Nanobody mutants against a bacterial Lon protease-like protein

Target, Lon protease-like protein: MHPSTGALLRYFEHDHLPAKLETVSVKFYQLANSLAVMLPNGPETTVALRKLLEAKDAAVRSALDLDESGAK

Starting nanobody (numbered sequentially along the chain): EVQLLESGGGEVQPGGSLRLSCAASGFTFSYFPMSWYRQAPGKQREWVSTISFDGTTKYAESVKGRFTISRDNAKNTLYLQMSSLRAEDTAVYYCAKVRFVMGIDDESSVGYWGQGTLVTVKP

Predicted complex (target, then binder):
């Protein structure tokens, strides 16, 4: 495994998140790990994982609105 | 805190069967891959099998066709069904919580270890 790939995977860790956010974040952790096993080392795999990390961050921010949508 | 407690080890005749269990607590079990490793006397600990969070399984070549890894996410329990046991299967078997599936046959992928359960296959 390329060292930069391993470094990226740690950003998908989710154990410390509140349960609501962890439920969302874990999906990205699991996909990131699956892709890291499936795909060959290389620049495009690194790009894929970086873009997935950006998507994870946005989804987790969106998950903050779950409490607000349930208020009514 | 993460806790992994193996059970089911014991003595068995060649050709026999055993079922190992690992009770997990202190984390959301269903989120993580889980592995079995083993260490025979005087040898390095070696990877045996992994079951991923999606149920996908992998096996070391030496146990393929004889061992079956499984998990029950409702019971937070990992299993290893061992059959057609041979003398070379004698080892302490360890339950392991895997950090990343990448390099799953390498101990560096393990975040936490159980204390182990001894399996002895009589000569």
């Amino acid at each position: 495994m390329h060292p930069s790939t391993g470094a990226l995977l740690r950003y998908f860790e989710h154990d410390h998140l509140p349960a609501k956010l962890e439920t969302v974040s874990v999906k990205f952790y699991q996909l990131a790990n699956s892709l890291a096993v499936m795909l060959p080392n290389g620049p495009e795999t690194t790009v894929a994982l970086r873009k997935l990390l950006e998507a994870k961050d946005a989804a987790v921010r969106s998950a903050l609105d779950l409490d607000e949508s349930g208020a009514k | 805190e993460v806790q992994l407690l193996e059970s089911g080890g014991g003595e068995v005749q060649p050709g026999g069967s055993l079922r190992l269990s690992c009770a997990a607590s202190g984390f959301t079990f269903s989120y993580f891959p889980m592995s079995w490793y083993r260490q025979a006397p005087g040898k390095q600990r070696e990877w045996v099998s992994t079951i991923s969070f999606d149920g996908t399984t992998k096996y070391a070549e030496s146990v393929k066709g004889r061992f079956t890894i499984s998990r029950d996410n409702a019971k937070n329990t990992l299993y290893l069904q061992m059959s057609s046991l041979r003398a070379e299967d004698t080892a302490v078997y360890y339950c392991a919580k895997v950090r990343f599936v990448m390099g799953i046959d390498d101990e560096s992928s393990v975040g936490y270890w159980g204390q182990g359960t001894l399996v002895t296959v009589k000569p």

All structures and binding outcomes here were predicted by computation, and none was measured in an assay.

1. The predicted verdict on F32Y was essentially unchanged binding. In CDR1 of the parent, F32 rested against target H14, D15 and Y29. Tyrosine kept the packing with H14 and Y29 and formed hydrogen bonds to target H14, D15 and E22, while binder Y31 lost its contact with H14. The new bonds may only have offset that loss and the cost of taking a hydroxyl out of water. The starting design remained the parent.

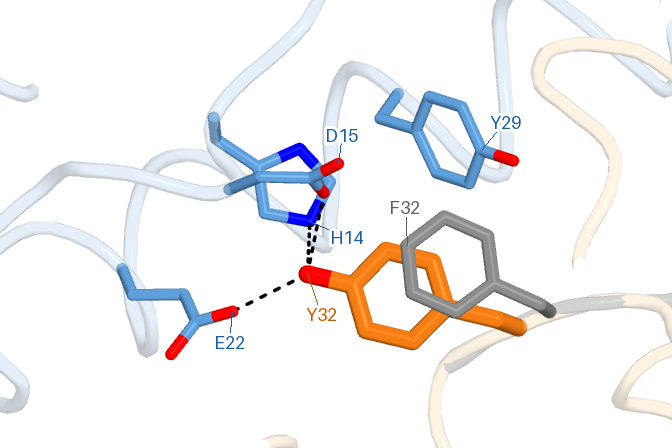
F32Y beside target H14, D15, E22 and Y29, with the old side chain in gray, the new one in orange and target residues in blue. Dashes in these pictures mark polar contacts in a single prediction; a bond that most other predictions lack is treated as absent in the text.

2. When we introduced D54N, the prediction showed steady binding. Binder D54, in CDR2, had no consistent contact with the target, and the asparagine could not be placed reliably. The swap removed a negative charge while preserving size, so that charge seemed to matter little. D54 was retained.

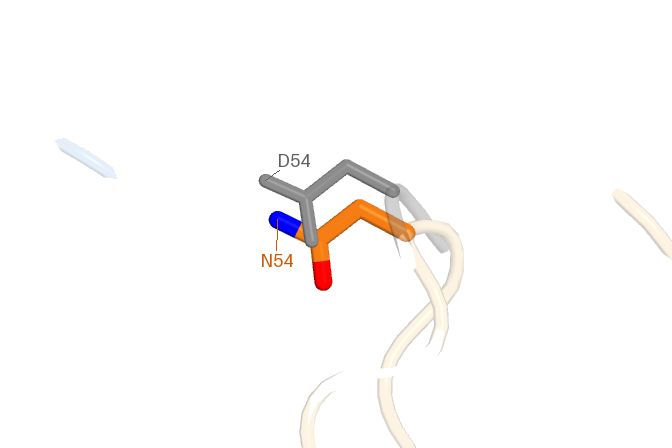
D54N, with no target residue near enough to be drawn.

3. In the presence of Y31W, modelled binding appeared unaffected. Y31, in CDR1, lay against target H14, E22 and V26, and its backbone hydrogen-bonded to target Q30. The position of the tryptophan was uncertain, but a larger aromatic ring could plausibly cover the same patch. The mutation was not carried forward.

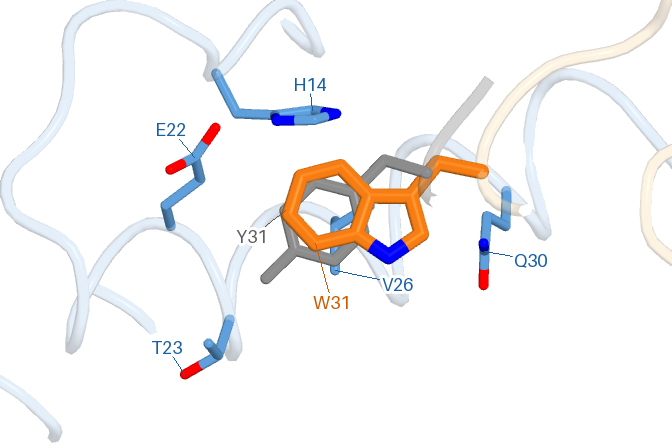
Y31W near target H14, E22, T23, V26 and Q30.

4. When Y31I was introduced into the binder, predicted binding weakened. The model gave no dependable placement for the isoleucine. Since tryptophan had been tolerated, the likely reading was that target H14, E22 and V26 suited a broad, flat ring, and that a shorter, branched hydrocarbon could not stand in for it. The parent kept Y31.

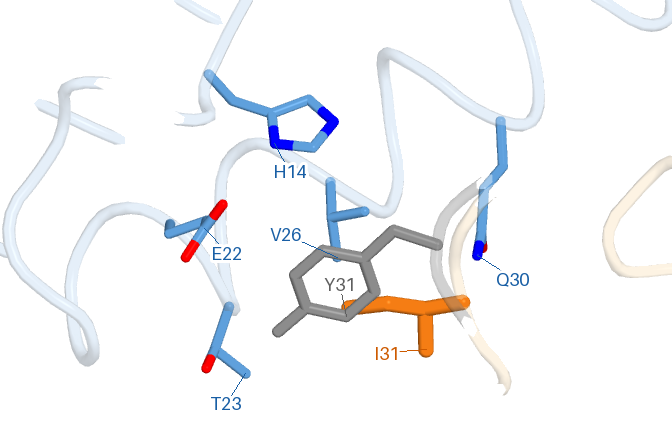
Y31I with target H14, E22, T23, V26 and Q30.

5. Edited by F32V/R99Q, the binder was predicted to hold the target about as strongly as the parent did. F32 had touched target H14, D15 and Y29, while R99 in CDR3 had hydrogen-bonded to Y29 through its backbone. Neither replacement was placed with confidence. Glutamine could in principle keep a backbone bond, and the ring at position 32 seemed dispensable in this pairing, although the individual effects were not separated. Neither mutation was kept.

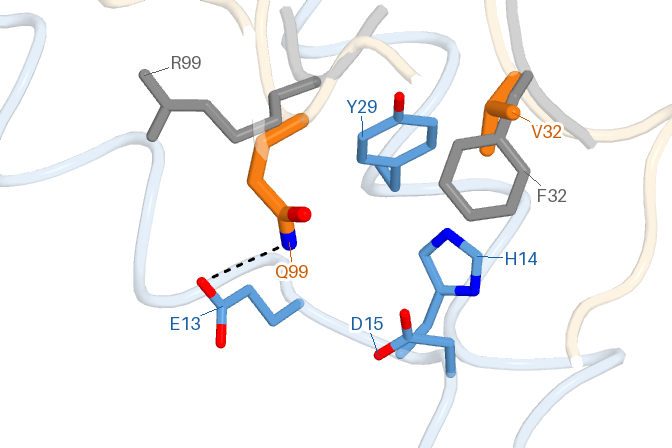
F32V/R99Q alongside target E13, H14, D15 and Y29.

6. P33K/F100K — predicted call: worse. Binder P33, in CDR1, had only grazed target Y29, whereas F100, in CDR3, had leaned on target L9 and R10. Where the lysines would sit was unclear. Losing the ring, bringing a positive charge near R10 or partly burying a charge at binder position 33 could each have contributed, and the double mutant could not distinguish among them. The parent was unchanged.

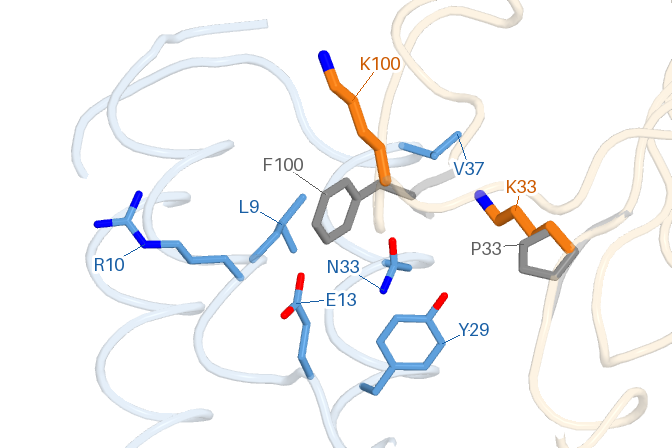
P33K/F100K laid onto the parent's pose, with target L9, R10, E13, Y29, N33 and V37.

7. The computed verdict on Y31K was reduced binding. The tyrosine ring that covered target H14, E22 and V26 gave way to a flexible, charged chain with no well-defined position. Lysine might have been expected to pair with E22, but any such attraction apparently fell short of replacing the ring. This fitted the aromatic preference suggested by tryptophan and isoleucine, and Y31 stayed.

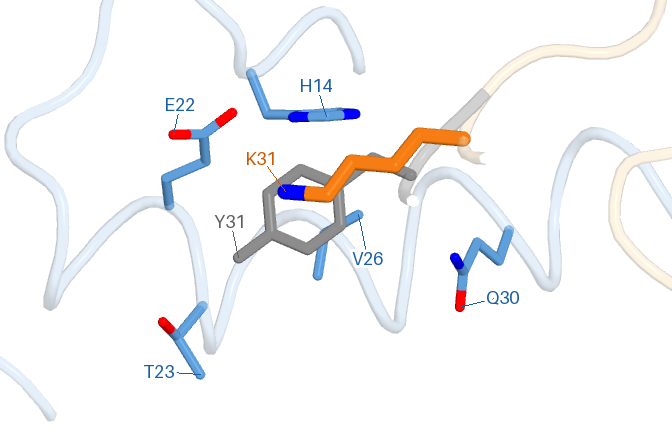
Y31K next to target H14, E22, T23, V26 and Q30.

8. When we introduced F53L, modelled binding held steady. F53, in CDR2, sat against target Q30, and the contacts of the leucine could not be established. A smaller hydrophobic side chain may have been enough to cover the nonpolar part of that glutamine. With no advantage to the change, F53 was kept.

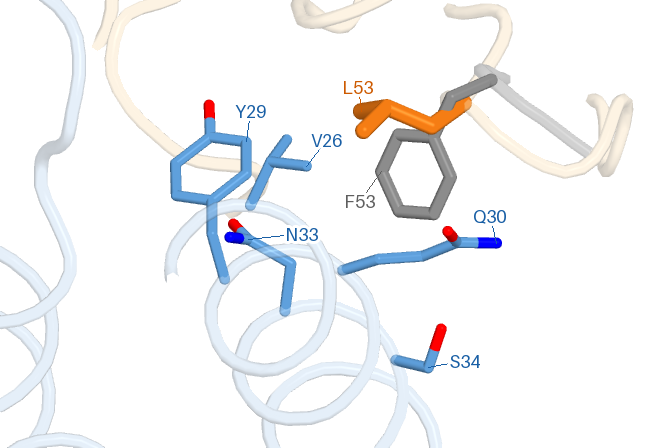
F53L with target V26, Y29, Q30, N33 and S34.

9. In the presence of K58Y, predicted binding appeared enhanced. K58, in CDR2, had made no lasting contact, whereas the tyrosine reached V37 on a target helix. A ring laid against valine can shield nonpolar surface from water, which probably outweighed the accompanying loss of contact between binder M102 and target A36. The K58Y mutant became the parent.

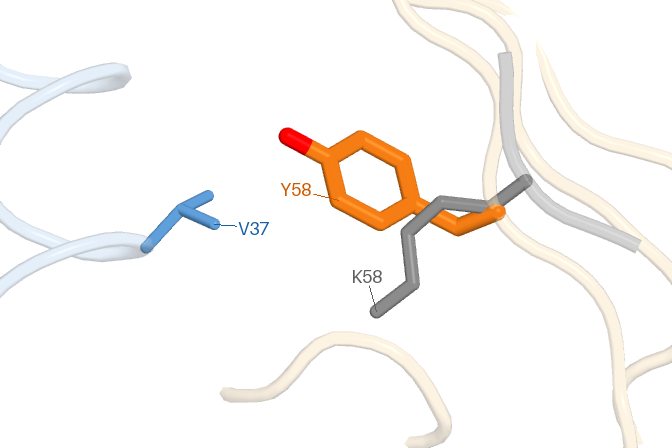
K58Y beside target V37.

10. When F32Y/F53R was introduced into this new parent, computed binding weakened sharply. F32 had been in contact with target H14 and Y29, and F53 with target Q30, but neither new side chain could be located reliably. F32Y alone had been neutral in the starting design, so suspicion fell on the charged arginine, at a site where phenylalanine and leucine had both served. F53R was not tried alone, however, and the pair was dropped.

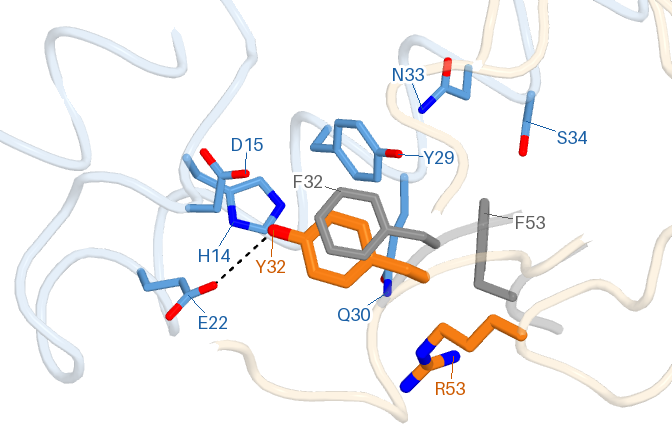
F32Y/F53R among target H14, D15, E22, Y29, Q30, N33 and S34.

11. Edited by Y31L/Y58I, the binder was expected to bind much less strongly. The mutant gave up both the ring over target H14, E22 and V26 and the ring against target V37, and the model left the aliphatic replacements unresolved. The result was consistent with the earlier signs that aromatic surface was useful at these positions, though the loss could not be divided between them. Both tyrosines stayed.

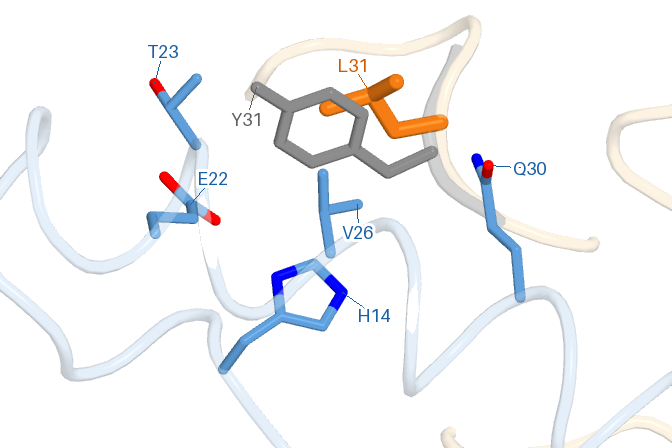
Y31L from the double mutant, with target H14, E22, T23, V26 and Q30.

12. M102D — modelled call: worse. M102, in CDR3, had nestled against target M1 and G6 and shared a backbone-to-backbone hydrogen bond with M1. Aspartate touched target M1 and A36 but lost that bond and the G6 contact, while binder F53 gained a contact with target N33. A short carboxylate was probably a poor match for this largely nonpolar spot. M102 was retained.

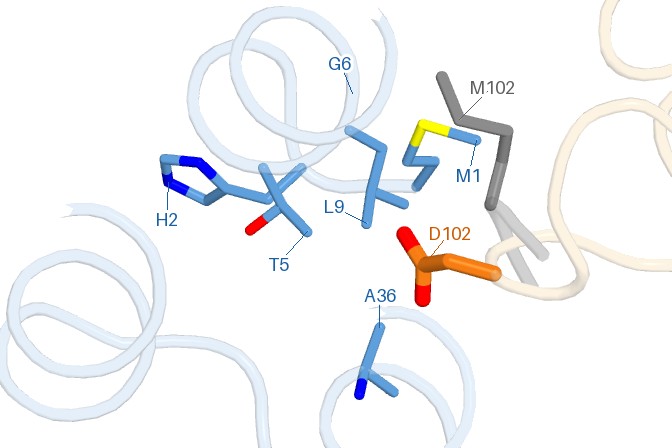
M102D near target M1, H2, T5, G6, L9 and A36.

13. The predicted verdict on P33F/F100Y was improved binding. Binder P33 had rested on target Y29, and the larger phenylalanine instead met target N33 and V37. Binder F100 had contacted target L9, Y29 and N33 in this parent; tyrosine lay against L9, R10, E13 and Y29 and hydrogen-bonded to E13. Binder V101 also picked up target A36. Fuller coverage of the helix and the new polar bond were both plausible causes, but neither mutation was isolated. Both joined K58Y in the parent.

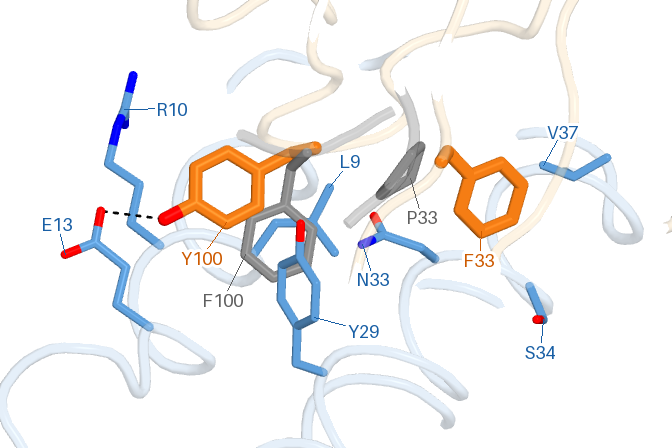
P33F/F100Y with target L9, R10, E13, Y29, N33, S34 and V37.

14. When we introduced F32Y on this background, what we saw was steady computed binding. Tyrosine touched target H14 and Y29 just as phenylalanine had, without the hydrogen bonds seen in the first mutant, and binder Y31 lost contact with target E22. The added hydroxyl again seemed to bring no net benefit, so F32 stayed.

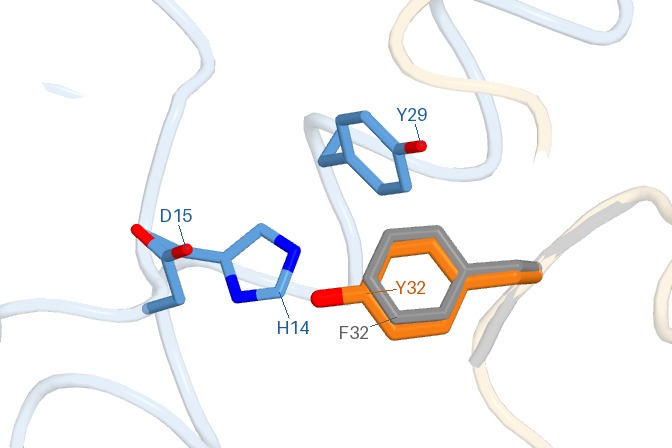
F32Y beside target H14, D15 and Y29.

15. In the presence of Y100Q, modelled binding appeared enhanced. Glutamine gave up the tyrosine's contacts with target R10 and E13, including the hydrogen bond, but stayed against target L9 and Y29. It formed hydrogen bonds to the backbone of L9 and to target N33, while binder V101 lost target A36. An amide can both donate and accept hydrogen bonds, and bridging these two helical stretches may have suited the site better than a ring did. Y100Q was carried forward.

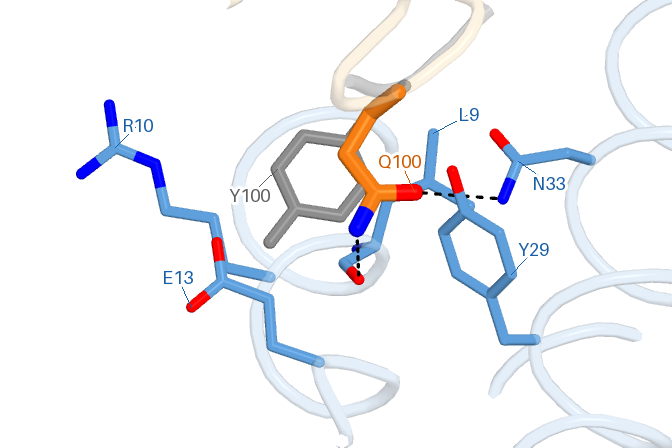
Y100Q among target L9, R10, E13, Y29 and N33.

16. When F33H was introduced into the binder, predicted binding weakened greatly. The phenylalanine had packed against target N33 and V37, whereas histidine only brushed N33, S34 and V37. Binder V101 regained target A36, evidently without making up the difference. The smaller, more polar ring probably left the helix face poorly covered, which pointed to F33 as an important contact in this parent. It was kept.

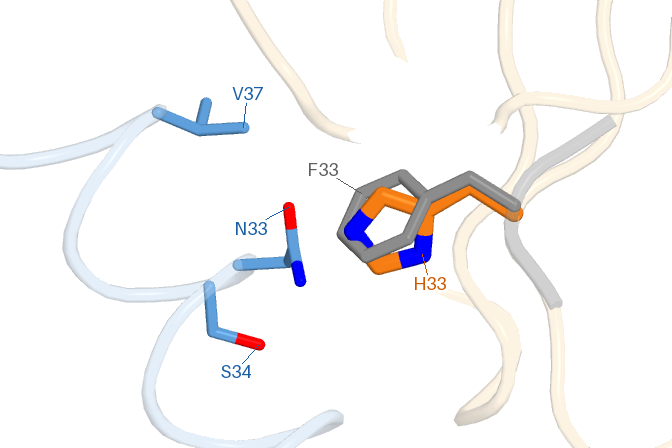
F33H next to target N33, S34 and V37.

17. Edited by M102D, this parent was predicted to bind less strongly. Methionine had lain against target M1 and G6, and aspartate held no stable contact at all. Nearby, binder Q100 gained a hydrogen bond to the backbone of target R10, but lost its bonds to the target's L9 backbone and N33 along with its packing against Y29. The carboxylate thus seemed both to forfeit nonpolar contact and to unsettle the neighboring part of CDR3. M102 stayed.

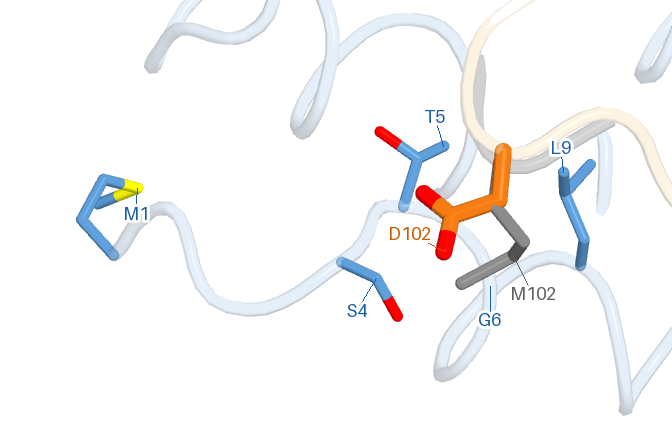
M102D with target M1, S4, T5, G6 and L9.

The best design overall was mutant 15, which carried P33F/K58Y/F100Q relative to the starting nanobody. Its predicted binding was far better than that of the start, and its interface was modelled with moderate confidence.

Final sequence: EVQLLESGGGEVQPGGSLRLSCAASGFTFSYFFMSWYRQAPGKQREWVSTISFDGTTYYAESVKGRFTISRDNAKNTLYLQMSSLRAEDTAVYYCAKVRQVMGIDDESSVGYWGQGTLVTVKP

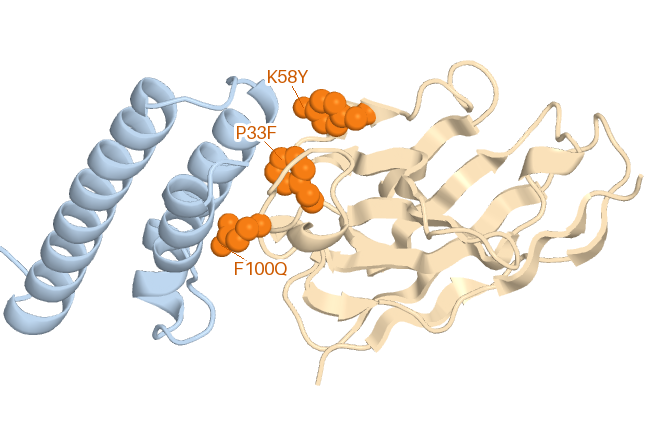
The whole final complex, with the target in pale blue, the binder in pale orange and the side chains that differ from the start as orange spheres.

The predictions favored a binder that covered the target helix around N33 and V37 with nonpolar side chains. Phenylalanine at binder position 33 and tyrosine at 58 did this, joined at V37 by binder V101 and I104. Position 31 favored an aromatic ring over target H14, E22 and V26. At 100, glutamine linking the target's L9 backbone to N33 was preferred to tyrosine, and at 102 methionine suited target M1 and G6. Backbone hydrogen bonds from binder Y31, R99 and V101 to target Q30, Y29 and N33, respectively, completed the arrangement.

Predicted binding tolerated Y31W, F32Y, F53L, D54N and F32V/R99Q without gaining from them. The predictions argued against isoleucine or lysine at binder position 31, aspartate at 102 and, especially, histidine at 33. They also disfavored P33K/F100K and strongly disfavored F32Y/F53R and Y31L/Y58I, each as a pair. Overall, they favored keeping the rings at 31, 33 and 58, placing a neutral amide at 100 and keeping new charges away from the packed parts of the interface.